# Side-chain changes in a minibinder against a putative pre-16S rRNA nuclease

A tryptophan stands out from one helix of the putative pre-16S rRNA nuclease of unclassified Synechococcaceae, flanked by an aspartate and two arginines. A 72-residue, three-helix minibinder was modelled against this helix and the surrounding surface, which includes a leucine-rich loop. All structures and effects on binding described here came from calculation rather than experiment.

Target sequence: MVVPQPRISALGLDVGNRRIGVAGCDGLGLLATGLGVVHRRSFRQDIAALQSWIDQRQAQILVVGIPLLADGSAGSQARQVKSLMRRMRPALKLPVEYVNERLTTVQASWDLHANGINTHGQKHLIDQQAAAVILQIWLDQMWLDQRRAQPFPPPQPERDPSTSDPPSPECL

Starting binder: SSEERMIEQIAEYVRARRLLVILREENGGGDPEIDYLIFAVRHKLQRAVQKLADEVGESRDAILERVARRLQ

This is the structural model for those sequences.
């Protein structure tokens, strides 16, 4: 089966009250990685910091985690994130897509712990790893969607249709 | 070679993780055992990529590009 690979450089964001975790994938789509953290200050300073990451990674899309409630509804935190991104989008000039971040903090903490990183006093590593999990969810969904839209990989020219003789696949 | 064997191992982690992602989708999500396995394989993938990058003096992105070619 041919596995399509996204060629889009995306930037993953974990938007918190004090910090924004940042992750990238360089358009390969195999593995999202943490890049850094924006320490939130003013609206204008936060935009400038995000723009710096966008420029450095040549990002074409922002993938933002939203904390949905267990029933799938948006709570006040999710609405605050969407409101912030709506205000920032005219300045950042990139499309924004949202990802349900259920389990993203657990995944990020587990990844850091399993890699032998003590998270005590290093909350910025948790934030950027949470952003990486967010971006990875989006990459996985892109891959699933591409696989589903392509019901089969392009058939191998000699896919074994000879199980239904005759005529032989070669004679067709 | 040892380097090409490690690239193939990383490609196998990508394939394994993707099968788990498919399984989660088919089961409608919300199975904590499947979610845990996806987390665990992601961890092994991250470590393998970093280990090879360190050993050959290449970036992680360069390693993943080589893996992507193997997956085609």
């Amino acid at each position: 089966m041919v596995v399509p690979q996204p060629r889009i450089s995306a930037l993953g964001l974990d938007v918190g009250n004090r910090r924004i975790g940042v992750a990238g994938c360089d358009g390969l789509g195999l593995l999202a990685t943490g890049l850094g953290v924006v320490h939130r200050r003013s609206f204008r300073q936060d935009i400038a910091a995000l723009q710096s990451w966008i420029d450095q990674r040549q990002a074409q899309i922002l993938v933002v985690g939203i904390p949905l409630l267990a029933d799938g509804s948006a709570g006040s935190q999710a609405r605050q994130v969407k409101s912030l991104m709506r205000r920032m989008r005219p300045a950042l000039k990139l499309p924004v897509e949202y990802v349900n971040e259920r389990l993203t903090t657990v995944q990020a903490s587990w990844d850091l712990h399993a890699n032998g990183i003590n998270t005590h006093g290093q909350k910025h590593l948790i934030d950027q790893q949470a952003a990486a999990v967010i971006l990875q969810i989006w990459l996985d969904q892109m891959w699933l969607d591409q696989r589903r839209a392509q019901p089969f990989p392009p058939p191998q020219p000699e896919r074994d249709p000879s199980t239904s003789d005759p005529p032989s696949p070669e004679c067709l | 070679s040892s380097e090409e064997r490690m690239i193939e191992q990383i490609a196998e982690y990508v394939r394994a993780r993707r099968l788990l992602v498919i399984l989660r989708e088919e089961n409608g999500g919300g199975d904590p055992e499947i979610d845990y396995l996806i987390f665990a394989v992601r961890h092994k993938l991250q470590r393998a990529v970093q280990k090879l990058a360190d050993e050959v003096g290449e970036s992680r992105d360069a390693i993943l590009e080589r893996v992507a070619r193997r997956l085609q």

Each mutant was compared with the parent sequence, the best binder up to that point, and its changes were kept only if it improved on that parent.

## R17E/H43L

R17E/H43L was predicted to be strongly deleterious. Binder Arg17, in helix 1, had formed a salt bridge with target Asp140, whereas glutamate put like charges side by side. In helix 2, Leu43 lost the histidine's hydrogen bond to target Asn115. Repulsion was a likely cause, although the changes were not separated.

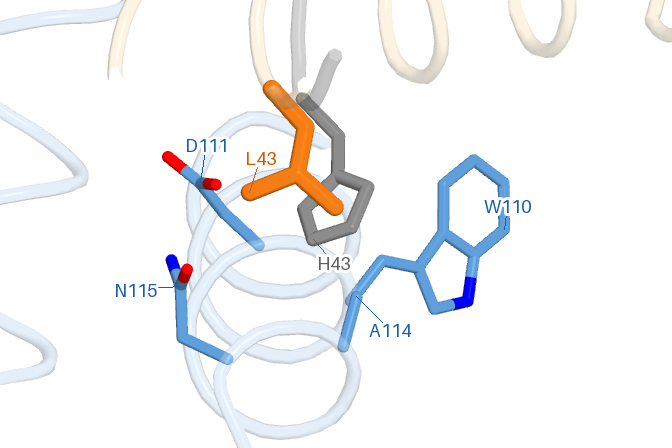
H43L is shown near target Trp110, Asp111, Ala114 and Asn115, with the old side chain gray, the new one orange and target residues blue. These views use one predicted model apiece and draw its polar contacts as dashes; some don't hold up in repeat predictions, and the text doesn't count them.

## A40L/H43L

The A40L/H43L mutant was predicted to be deleterious. Binder position 40 made no lasting contact before or after, while Leu43 again touched target Ala114 but not Asn115. The milder penalty with Arg17 intact suggested that the earlier charge reversal had carried its own cost.

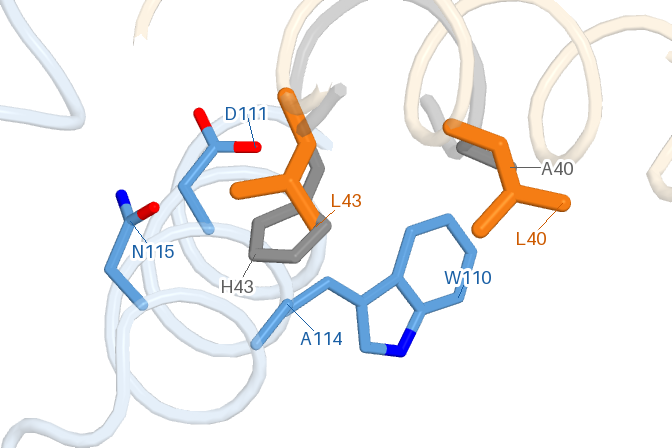
H43L and A40L appear with target Trp110, Asp111, Ala114 and Asn115.

## F39I/L45R

A strongly deleterious effect was predicted for F39I/L45R. Binder residue 39 moved from target Gln107 to Trp110, and the binder shifted. Leu45 had rested against target Leu31, which arginine only grazed, probably because a charged group suits that nonpolar surface poorly.

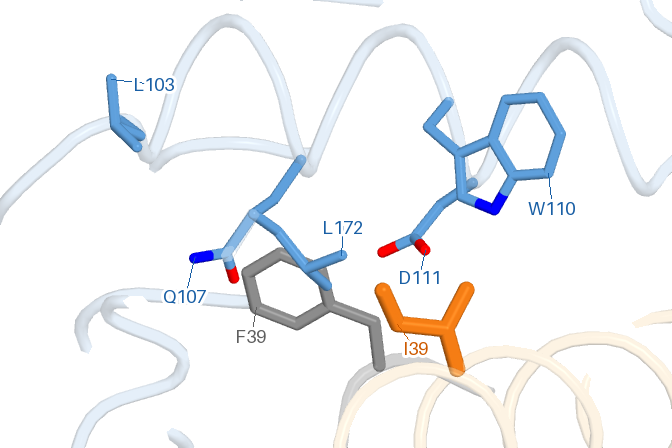
F39I is shown with target Gln107, Trp110 and Asp111.

## E25F/L71F

E25F/L71F was predicted to be deleterious. Binder Phe25 still lay against target Leu144 but could not reproduce the glutamate's salt bridge to Arg148. In helix 3, Phe71 lost the leucine's contact with target Leu30, and the binder moved. Either loss could have contributed.

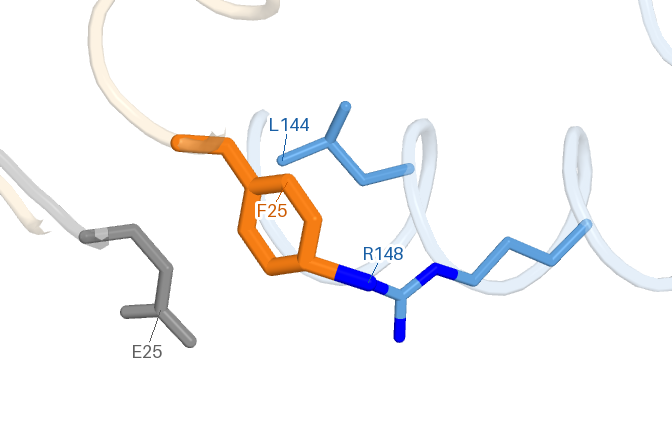
E25F appears beside target Leu144 and Arg148.

## R47M/L64Y

For R47M/L64Y, the prediction was deleterious. Binder Arg47 had been marginal, but Leu64 had nestled against target Leu30 and Leu31. Tyrosine met Asp26 and Leu31 instead, and the displaced binder lost polar bonds to target Asp111 and Asn115. The ring may have fitted the loop poorly.

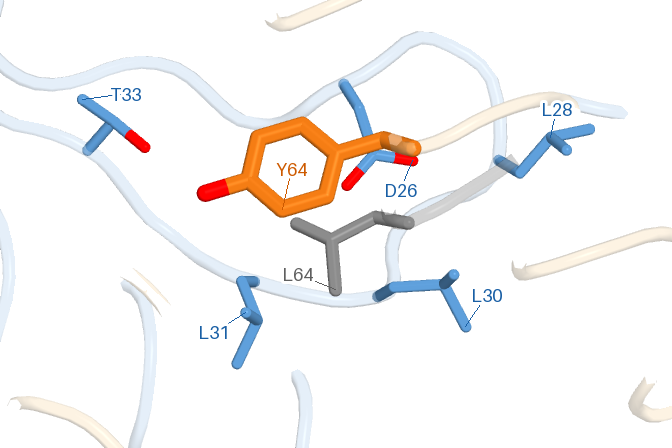
L64Y is shown with target Asp26, Leu28, Leu30 and Leu31.

## V21Y/Y36I

V21Y/Y36I was predicted to be strongly deleterious. Binder Val21 had touched target Asp140 and Leu144, but tyrosine kept only Asp140, suggesting that a compact side chain fitted better. Binder Ile36 also gave up most of the contact with target Trp110.

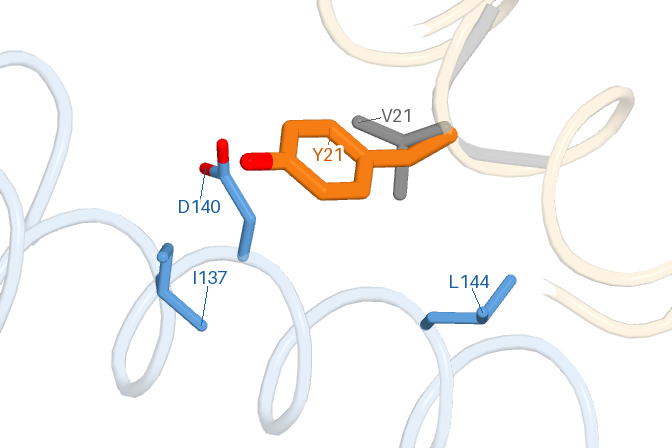
V21Y appears with target Ile137, Asp140 and Leu144.

## V14F/E25D/Y36R

V14F/E25D/Y36R was predicted to be beneficial and became the parent sequence. Binder Phe14 reached target Leu30, which valine had only brushed, and Asp25 preserved the salt bridge to target Arg148. Arg36 left target Trp110, so that contact appeared dispensable. Added nonpolar packing was a plausible source of the gain, though no change was tested alone.

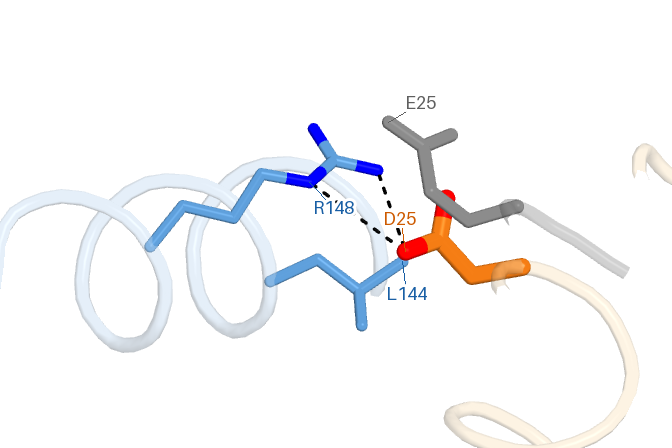
E25D is shown beside target Leu144 and Arg148.

## F39L/R42V/Q46V

The predicted effect of F39L/R42V/Q46V was neutral. Binder Val42 stayed against target Gln136 but lost the arginine's hydrogen bond to the Ala32 backbone, and Leu39 retained only target Val133. As the binder shifted, Val46 added target Thr33 and Leu45 regained target Leu31, perhaps offsetting those losses.

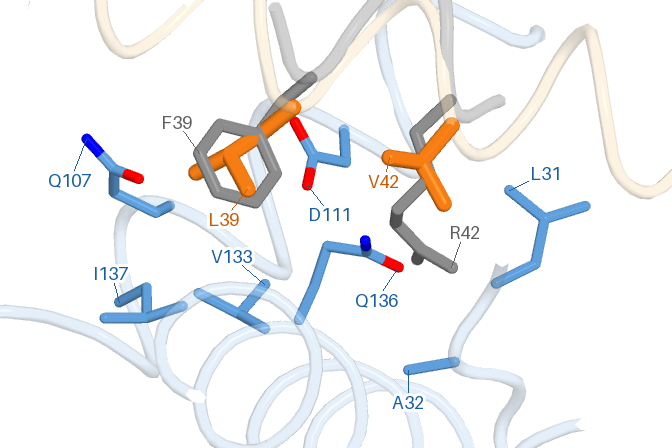
R42V and F39L appear with target Ala32, Gln107, Val133 and Gln136.

## E26Y/A68S/Q72D

E26Y/A68S/Q72D was predicted to be neutral. Binder positions 26 and 72 had little or no contact in either form, and Ser68 loosened the alanine's contact with target Leu28. These peripheral sites seemed to contribute little.

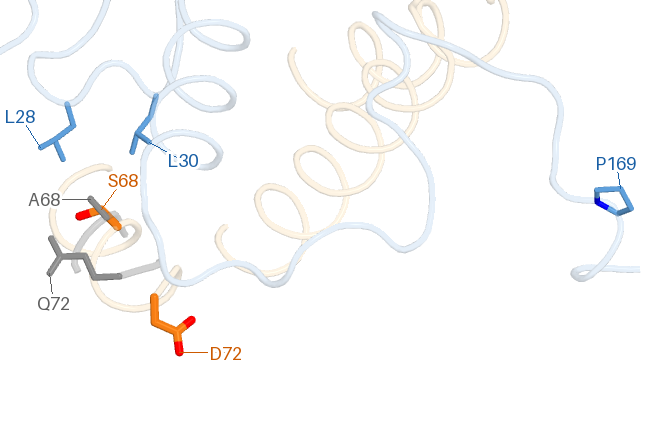
A68S and Q72D are shown with target Leu28, Leu30 and Pro169.

## R17A/V21S/D35G

Together, R17A/V21S/D35G were predicted to be strongly deleterious. Binder Ala17 lost the salt bridge to target Asp140. Ser21 hydrogen-bonded to that aspartate but surrendered the valine's packing against Trp143 and Leu144, apparently a poor exchange. Binder Gly35 scarcely reached the target and may also have destabilized helix 2.

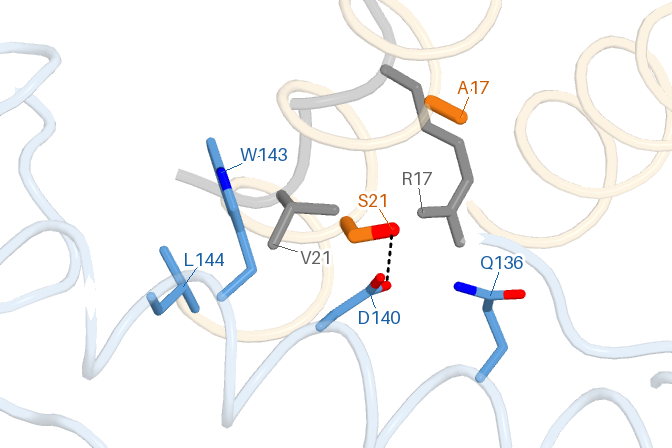
V21S and R17A appear with target Gln136, Asp140, Trp143 and Leu144.

## F39L/R42F

A beneficial effect was predicted for F39L/R42F, and both changes entered the parent sequence. Binder Arg42 had touched target Gln136 and hydrogen-bonded to the Ala32 backbone. Phenylalanine settled among Leu31, Ala32, Ala132, Val133 and Gln136, a largely nonpolar pocket, while binder Gln46 took over the backbone bond. Leu39 kept target Gln107 and Val133 but lost Ile137.

Because F39L had also appeared in a neutral mutant, the ring at 42 was the likelier source of the gain. That mutant lacked Gln46 as well, however, so the comparison was imperfect.

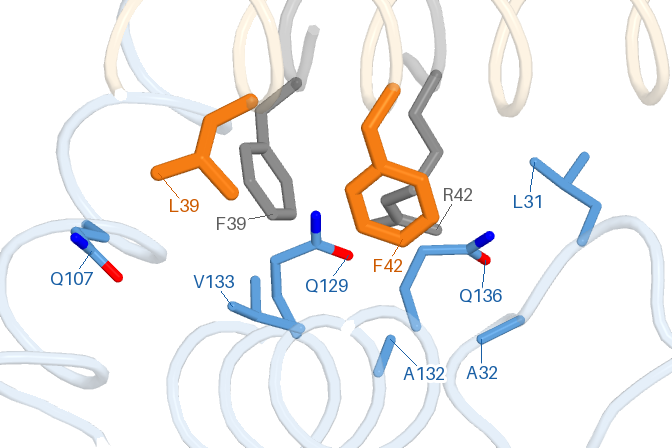
R42F and F39L are shown with target Leu31, Ala32, Gln107, Ala132, Val133 and Gln136.

## I22F/L45E/L64W

I22F/L45E/L64W was predicted to be strongly deleterious. Binder Phe22 kept the isoleucine's partners, target Trp143 and Arg147, and Trp64 still met target Leu30 and Leu31. Glu45, however, nearly lost Leu31, and as the binder shifted, its Gln46 parted from target Leu31 and Gln129. Charge at 45 and bulk at 64 were again plausible causes.

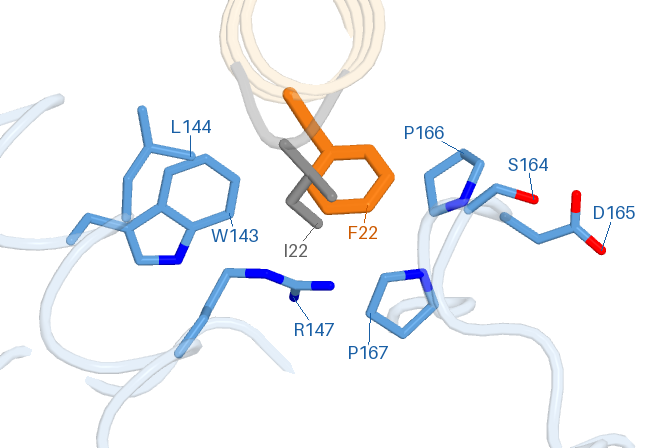
I22F appears with target Trp143, Leu144 and Arg147.

## R17V/F42D

The prediction for R17V/F42D was strongly deleterious. The complex could not be modelled reliably, so the new contacts were unknown. In chemical terms, valine could not pair with target Asp140, and aspartate would have been costly to bury in the pocket that held binder Phe42.

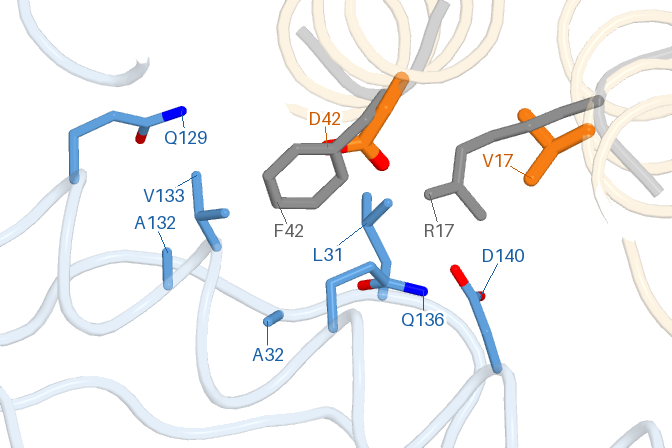
F42D and R17V are overlaid on the parent's pose, with target Leu31, Ala32, Val133, Gln136 and Asp140.

## L19A/H43I/E65A

L19A/H43I/E65A was predicted to be neutral. Binder position 19 made no lasting contact, and Ala65 lost a salt bridge to target Arg7. Ile43 gave up the hydrogen bond to target Asn115 but lay against Ser109, Leu112 and His113. That bond therefore seemed replaceable, and its loss alone could not readily explain the H43L mutants.

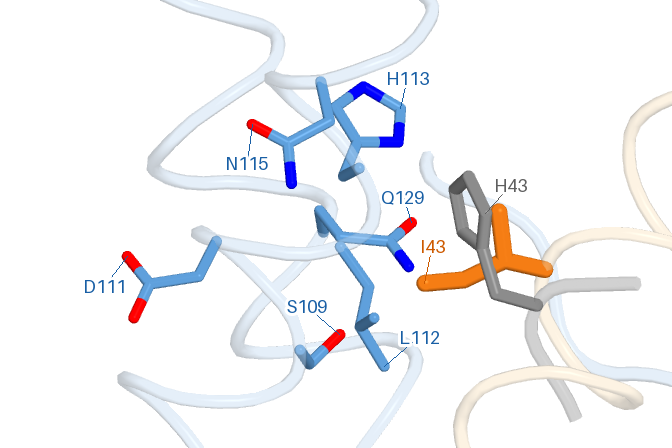
H43I is shown with target Ser109, Leu112, His113 and Asn115.

## L39A/F42Y/L64K

The L39A/F42Y/L64K mutant was predicted to be strongly deleterious. Binder Tyr42 hydrogen-bonded to the target Ala32 backbone but lost Ala132 and Val133, and Ala39 also left Val133. Lys64 traded target Leu30 and Asp26 for hydrogen bonds to Thr33 and the Leu31 backbone. In the shifted complex, new polar bonds apparently failed to repay the lost nonpolar packing.

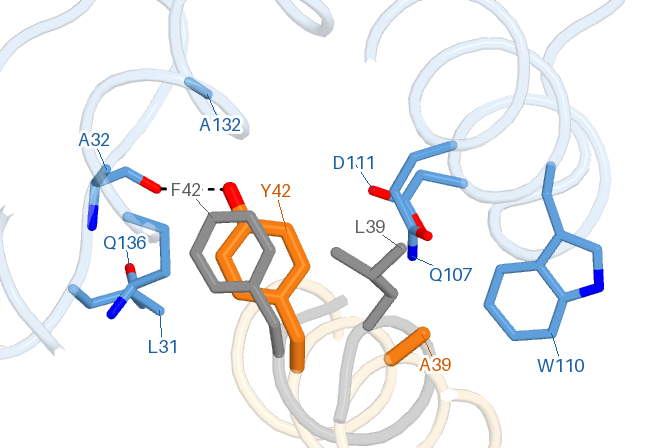
F42Y and L39A appear with target Leu31, Ala32, Gln107, Trp110 and Gln136.

## R15M/I22M

A neutral effect was predicted for R15M/I22M. Binder position 15 stayed out of the interface, and the similarly nonpolar Met22 covered target Trp143 and Arg147 as isoleucine had.

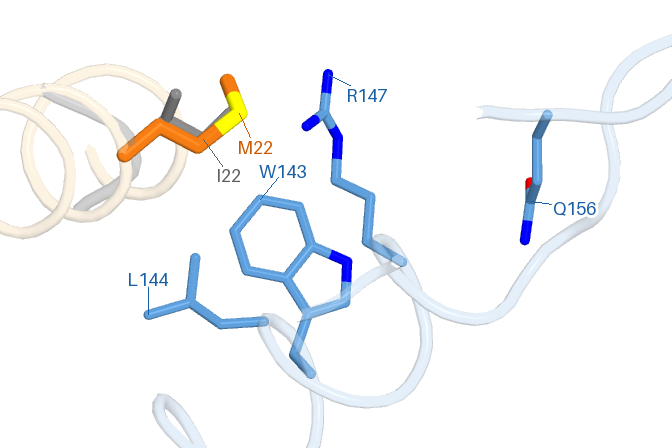
I22M is shown with target Trp143, Leu144 and Arg147.

## I22V/V56A

I22V/V56A was predicted to be neutral. The smaller binder Val22 still reached target Trp143 and Arg147, suggesting some latitude in size, while position 56 made no lasting contact in either form.

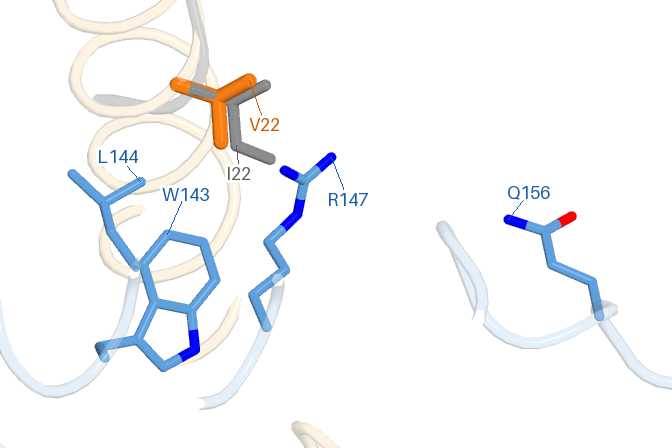
I22V appears with target Trp143, Leu144 and Arg147.

## The final design and the preferences of the site

The best design carried V14F/E25D/Y36R/F39L/R42F. It was predicted to be a large improvement on the starting binder, and its interface was modelled with confidence.

Final binder: SSEERMIEQIAEYFRARRLLVILRDENGGGDPEIDRLILAVFHKLQRAVQKLADEVGESRDAILERVARRLQ

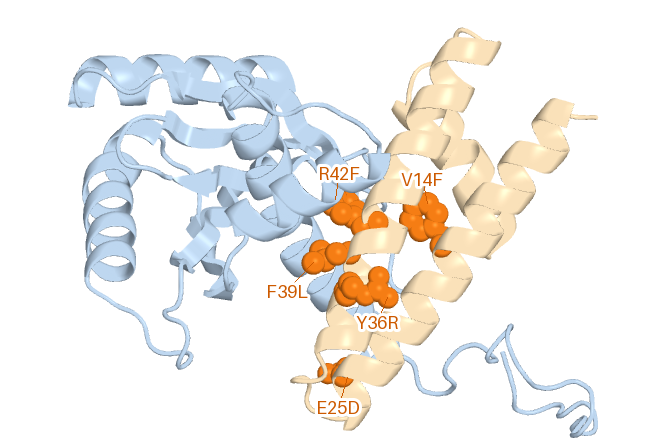
The final complex shows the target in pale blue and the binder in pale orange, with side chains that differ from the start as orange spheres.

The predictions favored a nonpolar center around target Leu30, Leu31 and Val133. Binder Phe42 filled the pocket with Leu39 beside it, while Phe14, Leu45 and Leu64 covered the leucine-rich loop and Gln46 supplied hydrogen bonds. Along the target's Trp143 helix, they favored compact nonpolar side chains at binder positions 21 and 22, flanked by complementary charges: Arg17 for target Asp140, and an acid at 25 for target Arg148. Position 22 accepted isoleucine, methionine or valine.

The predictions disfavored removing binder Arg17, placing tyrosine or serine at 21, introducing aspartate or tyrosine at 42, putting either charge at 45, and replacing Leu64 with a large ring or lysine. Every mutant combined several changes, so these preferences remained inferences, best supported where different substitutions at one position agreed.